Editing an antibody against PilT

The starting design is an antibody Fv that sits across a largely helical face of PilT, the twitching motility protein from Paenibacillus. Structures and outcomes here are computed rather than measured, with each change judged by how a model rates the interface.

Target: MIGTVVTLSRFLLDTNVCIYCLDGNPKIINYLGDIIRNPHNELILSVITEAELFSSTKVYNNPSLKAEISSFIDSTDEVKEITREIACTAGEIRAYFHQNLGKKIKLPDALIAATAIHLKATLVSNNDRDFTDALSRYETVYYNPVK

Starting antibody: VH: QVQLQESGPGLVAPSQSLSITCTVSGFLSNLGLINWVRQPPGKGLEWLGMIYSDGSTTYNSALKSRLSISKDNSKSQVFLKMNSLHTDDTARYYCARSIILSLQYWGQGTTVTVSS VL: DIVLTQSPASLSASVGETVTITCRASGNANNVLAWYQQKQGKSPQLLVYYKNKLKDGVPSRFSGSGSGTQYSLKINSLQPDDFGSYYCQHDDDEITFGGGTKLEIK

Predicted starting complex, target first:
Amino acid sequence: MIGTVVTLSRFLLDTNVCIYCLDGNPKIINYLGDIIRNPHNELILSVITEAELFSSTKVYNNPSLKAEISSFIDSTDEVKEITREIACTAGEIRAYFHQNLGKKIKLPDALIAATAIHLKATLVSNNDRDFTDALSRYETVYYNPVK
Amino acid sequence: QVQLQESGPGLVAPSQSLSITCTVSGFLSNLGLINWVRQPPGKGLEWLGMIYSDGSTTYNSALKSRLSISKDNSKSQVFLKMNSLHTDDTARYYCARSIILSLQYWGQGTTVTVSS
Amino acid sequence: DIVLTQSPASLSASVGETVTITCRASGNANNVLAWYQQKQGKSPQLLVYYKNKLKDGVPSRFSGSGSGTQYSLKINSLQPDDFGSYYCQHDDDEITFGGGTKLEIK
């Protein structure tokens, strides 16, 4: 059965997974390597993750660290922008958290979850607490490669 | 700015051990994904091994019995040790950092000559 | 282990010419193939990774292509600074290099 139907699979990486990759964590390196070695897979980042990777003053003040971050981002297949539709879904996720769970999800996390929903991508992250609930009403797959 | 710099002994006698140090700076990592590559004079590139952030390693299977890679995070250094040297181990030795299955950053290399 | 066979082993060309260097893998490399340039007396430098992605700062006259077991590096409009050695590389548990191609001025 495998090999007779070619399906494009998308993986959206949350910021913490990107940091573990840049650190050289063997579990993350092996996981992402397996994804990359299948040419029908795509690695995708949100522009939110791009913003977060550049956010530290250490990176801001050091051109070589900026170049490292840029090289990592360029090695992915796509950096997905926030559309109005993604923004609306993120707002609905936040309203759901407040109304039904009595808690807040941070806007960046809601935007990342909404991006995975609209891409029909597996959301890859080490943030089980928020993303299990954020995706609970959707068919979007969540996977934690650290655990 | 120099991100990877090798230092080694220059000349070593056969049957002795080789120790080379790679000093690393300007990356976000905890000394992960540092590879060792060598190049004999006039010949091609040969990968020796890599160290991950947790200190675990992988080695070229043909050379594994003679190799040890380790690191000291407090000194920002990665070490290559090779035992039982032969004259065929004469080469320029490089450290290099990999990202996404490729060696994106290279040191200048250091030449080691194995000769009596 | 995948063995990489580069051809030609050496190549002479003039400035302004277009050249192609090939790398044959003994098994499917799954697009995980990189190309390095090494000028005489210098460290190797990454040009292309994952078959056809250019490292930042590499001129667009360099391009990679291929799939499966056959990969190529094409250099359009050779410049004087392009002469040197070129190596392909694959990564699958171990890193392996091709034997190299020496590009010399004609």

Numbering runs sequentially along each chain. Heavy-chain Leu28 rests against the target's Leu22, Leu65 and Ile69, while heavy-chain Arg97 forms a salt bridge with its Glu68. Heavy-chain Tyr52 covers target Pro26 and Ile29, and heavy-chain Ile100 and Leu101 meet a patch around target Ile36. Light-chain Asp91 and Lys53 pair with the target's Arg37 and Asp77, respectively. Each mutant is made from, and compared with, the best design so far, called the parent.

What does heavy-chain Phe27Ile + Leu28Met do? It scores about level with the parent, which stays. Ile27 lies against target Glu68 as the ring did. Met28 keeps the contacts with target Leu65 and Ile69 but loses Leu22. This loop seems to accept some reshaping of its hydrophobic side chains.

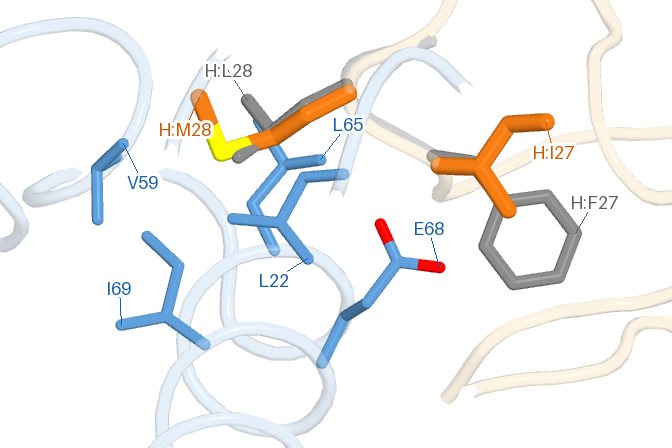
Heavy-chain Phe27Ile + Leu28Met near target Leu22, Leu65, Glu68 and Ile69, with old side chains gray, new ones orange and target residues blue. Only one of the repeated predictions is pictured each time, with dashes for its possible hydrogen bonds; some don't hold up in repeat predictions, and the text doesn't count them.

How does heavy-chain Phe27Leu + Tyr52Leu fare? Predicted affinity drops sharply, and the model cannot place the antibody reliably. Both edits remove aromatic rings. Since position 27 has just tolerated isoleucine, the likelier cost is losing the broad tyrosine face over target Pro26 and Ile29.

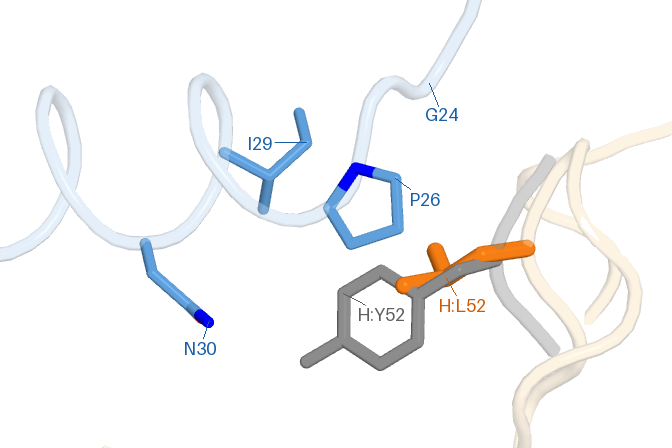
Heavy-chain Tyr52Leu beside target Pro26 and Ile29.

What about heavy-chain Phe27Gly + Tyr52Arg? This scores far below the parent, with no dependable binding geometry. Glycine removes the side chain that touched target Glu68, and arginine brings a charge to the nonpolar Pro26 and Ile29. Either could be responsible.

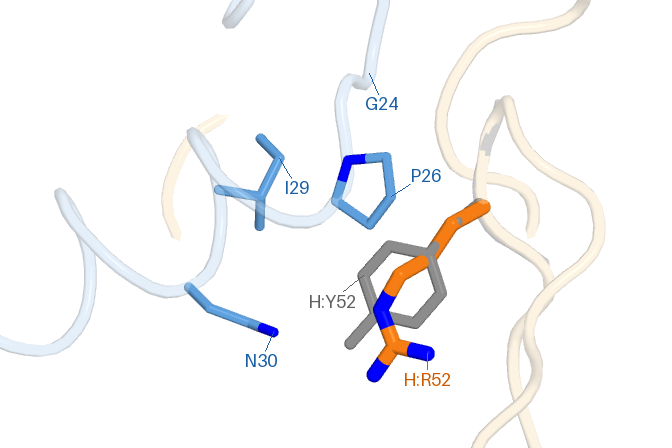
Heavy-chain Tyr52Arg with target Gly24, Pro26, Ile29 and Asn30.

Does heavy-chain Phe27His + Tyr105Arg shift the prediction? Hardly, so the parent is kept. His27 gives up resting on target Glu68, and its backbone hydrogen-bonds to target Lys58. Arg105, like the tyrosine before it, only grazes the target and makes no salt bridge with Glu68. Phenylalanine appears dispensable at position 27.

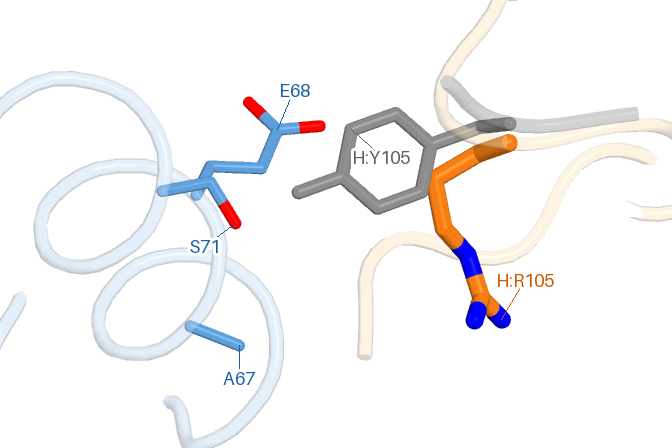
Heavy-chain Tyr105Arg near target Ala67, Glu68 and Ser71.

What happens with heavy-chain Leu28Ile + light-chain Lys53Met? The modelled interaction gets much weaker, and its arrangement becomes uncertain. Isoleucine branches closer to the backbone than leucine or methionine, which may fit poorly against target Leu65 and Ile69. Met53, meanwhile, cannot replace the lysine's salt bridge to target Asp77 or its hydrogen bond to the Ser75 backbone.

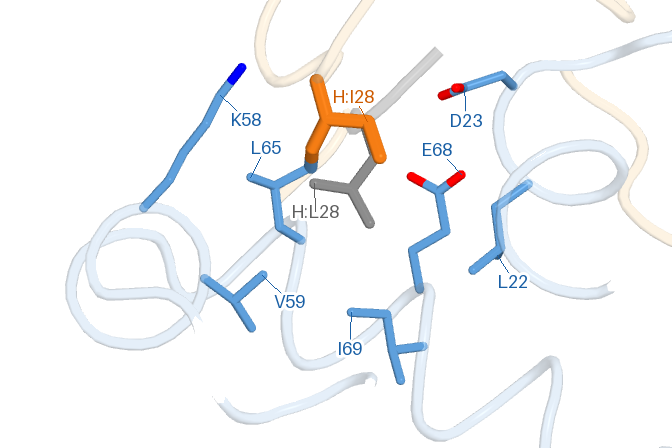
Heavy-chain Leu28Ile among target Leu22, Leu65, Glu68 and Ile69.

Where does heavy-chain Ser56Trp + light-chain Asp91Lys land? It comes out far behind in the prediction, without a trustworthy placement. Ser56 only brushed target Pro26, but Asp91 formed a salt bridge with target Arg37. Setting two positive charges together is the natural suspect, although the bulky tryptophan may contribute.

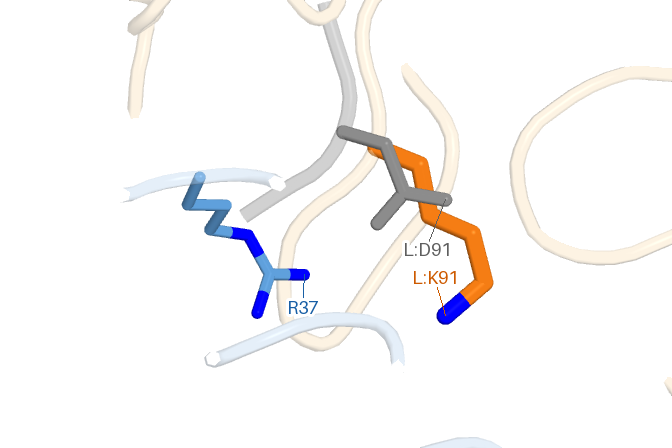
Light-chain Asp91Lys next to target Arg37.

And heavy-chain Gly32Gln + Tyr52Asn? Predicted affinity decreases steeply, and the model settles on no clear complex. Glutamine adds a side chain where glycine just skimmed target Asp23. The small, polar asparagine would probably cover little of target Pro26 and Ile29.

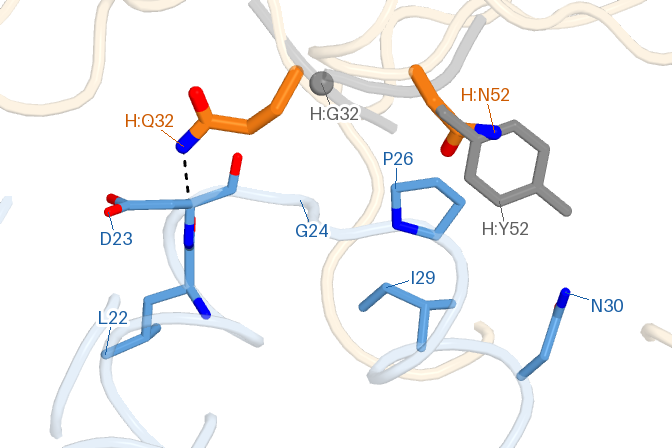
Heavy-chain Tyr52Asn + Gly32Gln near target Asp23, Pro26 and Ile29.

What comes of heavy-chain Asp54Val + light-chain Asp92Gln? The mutant scores far below the parent and cannot be positioned with confidence. Asp54 lay against target Pro26, while Asp92 had only a glancing contact with target Arg37. Valine looks like a reasonable neighbour for proline, so the contacts do not readily explain this.

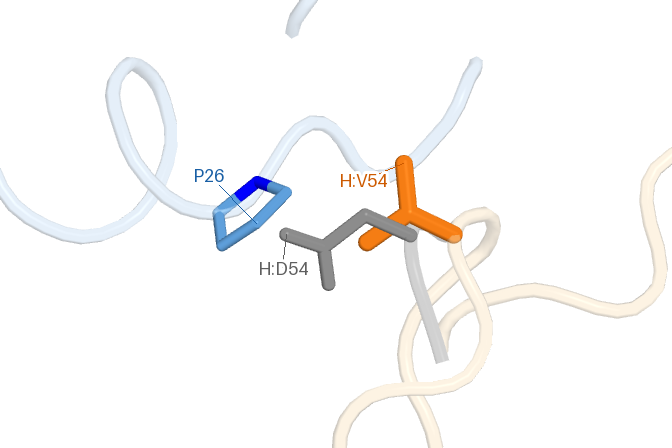
Heavy-chain Asp54Val beside target Pro26.

How does the model rate heavy-chain Ile99Leu + Ile100Leu? It comes out ahead and becomes the parent. Ile99 scarcely reached target Glu68, whereas Leu99 settles against target Phe72. Leu100 keeps its predecessor's contacts with target Ile36, Phe72 and Ser75. Moving the branch point outward plausibly improves the hydrophobic fit, enough to offset lost hydrogen bonds from heavy-chain Gln104 and light-chain Tyr50.

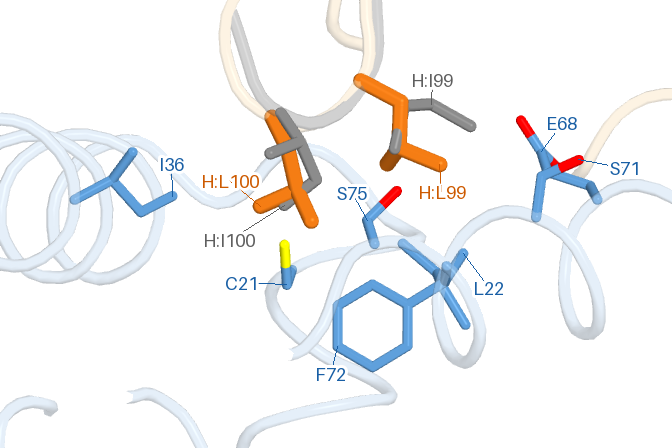
Heavy-chain Ile99Leu + Ile100Leu with target Ile36, Glu68, Phe72 and Ser75.

What is the effect of heavy-chain Asn30Leu + light-chain Tyr50Arg? Predicted affinity is essentially unchanged, and neither edit is kept. Heavy-chain position 30 remains on the fringe near target Asp23. Arg50 still touches target Ile36 and adds bonds to target Asp77 and the Ser75 backbone, but light-chain Lys53 loses those very bonds. One positive side chain seems simply to take over from another.

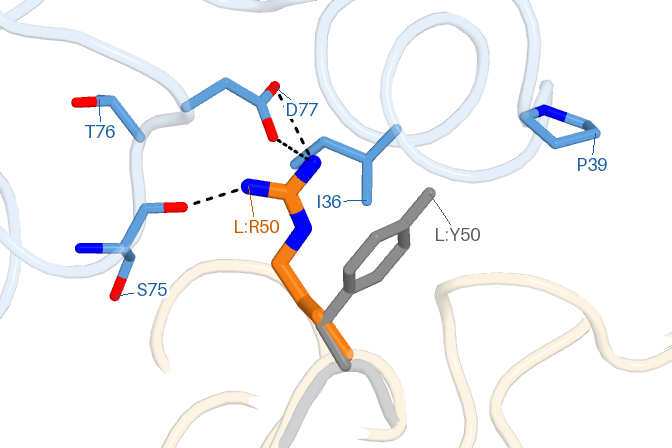
Light-chain Tyr50Arg near target Ile36, Ser75 and Asp77.

How about heavy-chain Tyr52Phe + light-chain Asp92Gln? The modelled interaction gets stronger, and both edits carry forward. In the current parent, Tyr52 hydrogen-bonds to target Asn30 and Asp92 has a salt bridge to target Arg37. Both bonds go, while Phe52 stays on target Pro26 and Ile29 and heavy-chain Leu99 gains contact with target Ser71. The gain is hard to explain from these contacts, but the hydroxyl looks unnecessary. Gln92 is tolerated here, which casts suspicion on Asp54Val in the earlier pairing.

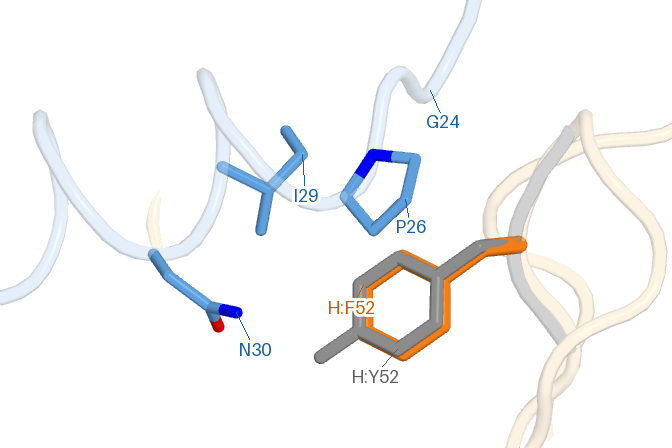
Heavy-chain Tyr52Phe with target Pro26, Ile29 and Asn30.

What does heavy-chain Phe52Met + light-chain Val32Tyr yield? A score far below the parent's. Met52 still touches target Pro26 and Ile29, though without a flat ring. Tyr32 leaves the valine's contact with target Arg37 and reaches Ile36 and the Ser75 backbone. Light-chain Tyr50 and Lys53 lose their own contacts with those two residues, and light-chain Asn30 loses a hydrogen bond to Arg37. The tyrosine may be crowding its neighbours, though the missing ring at heavy-chain 52 could matter too.

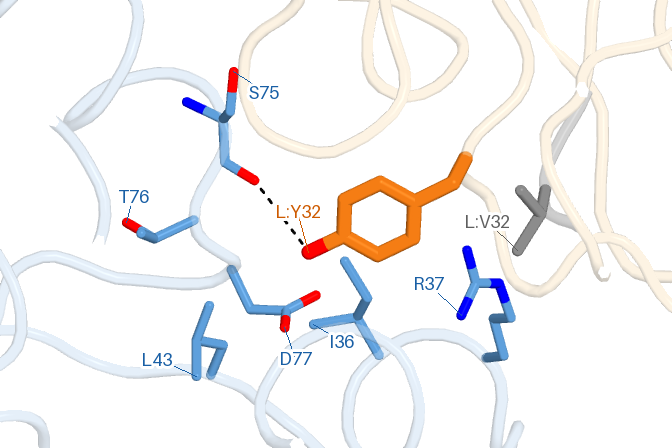
Light-chain Val32Tyr among target Ile36, Arg37, Ser75 and Asp77.

What follows from heavy-chain Gly32His + Asp54Leu? The mutant falls far behind in the prediction, with no credible fit to the target. Both positions have appeared in steep declines before. Position 32, near target Asp23, may lack room for a side chain, and aspartate beside target Pro26 may support the antibody loop's shape. Neither idea is tested separately.

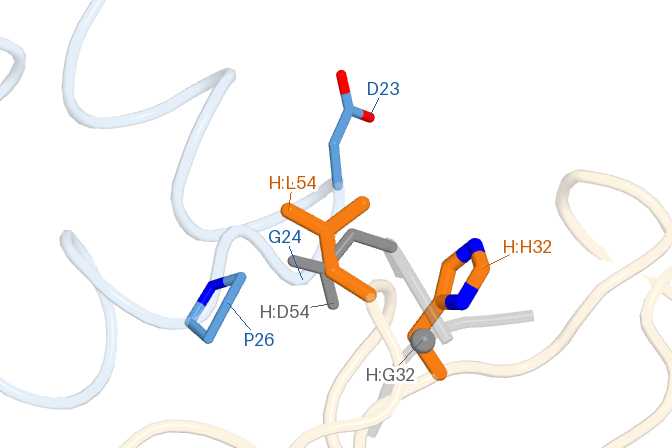
Heavy-chain Gly32His + Asp54Leu near target Asp23, Gly24 and Pro26.

How does heavy-chain Ser53Asn + light-chain Lys53Arg compare? Predicted affinity increases, making this the parent. Asn53 keeps the backbone-to-backbone hydrogen bond with target Gly24, while its longer side chain bonds to the backbone of Asp23 instead of Gly24 and also rests against Asp23. Arg53 preserves the links to target Asp77 and Ser75 but drops a hydrogen bond to Thr76. Heavy-chain Leu100 also gains contact with target Leu32. Closer packing may explain the gain, but neither edit can take the credit alone.

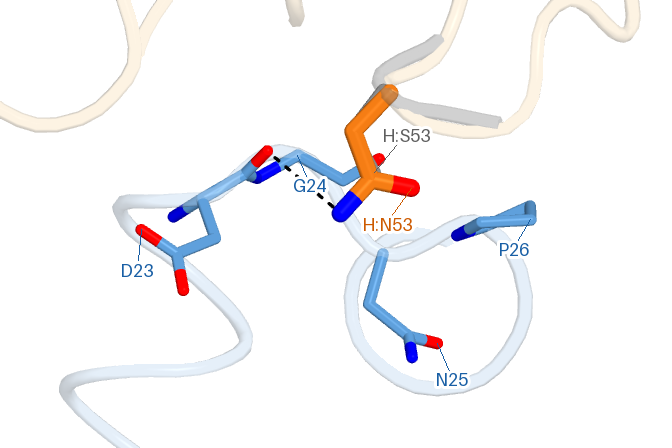
Heavy-chain Ser53Asn beside target Asp23 and Gly24.

That mutant is the best overall and scores far above the start, with a confidently modelled interface. It carries heavy-chain Tyr52Phe, Ser53Asn, Ile99Leu and Ile100Leu, plus light-chain Lys53Arg and Asp92Gln.

Final antibody: VH: QVQLQESGPGLVAPSQSLSITCTVSGFLSNLGLINWVRQPPGKGLEWLGMIFNDGSTTYNSALKSRLSISKDNSKSQVFLKMNSLHTDDTARYYCARSLLLSLQYWGQGTTVTVSS VL: DIVLTQSPASLSASVGETVTITCRASGNANNVLAWYQQKQGKSPQLLVYYKNRLKDGVPSRFSGSGSGTQYSLKINSLQPDDFGSYYCQHDQDEITFGGGTKLEIK

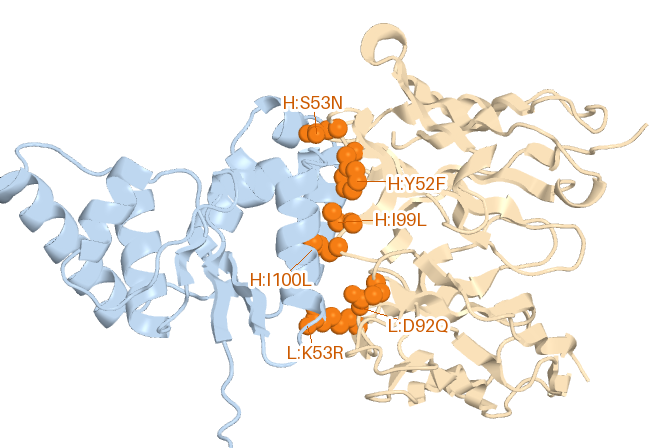
The final complex, with PilT pale blue, the antibody pale orange and side chains that differ from the start as orange spheres.

For this face of PilT, the predictions favor a hydrophobic core with polar anchors around it. On the heavy chain, that means leucines at 99 to 101 over the target's Ile36 and Phe72 patch, leucine or methionine at 28 against Leu65 and Ile69, and an aromatic ring at 52 over Pro26 and Ile29. Heavy-chain Asn53 bonds to the target backbone, and Arg97, never varied, pairs with target Glu68. On the light chain, they favor an acid at 91 for target Arg37 and a positive side chain, here Arg53, for target Asp77.

Because edits came in pairs, the cautions are inferences. The predictions argue against removing the ring at heavy-chain 52, enlarging heavy-chain Gly32 or light-chain Val32, making heavy-chain Asp54 hydrophobic, putting isoleucine at heavy-chain 28, and undoing the charge pairs at target Arg37 and Asp77.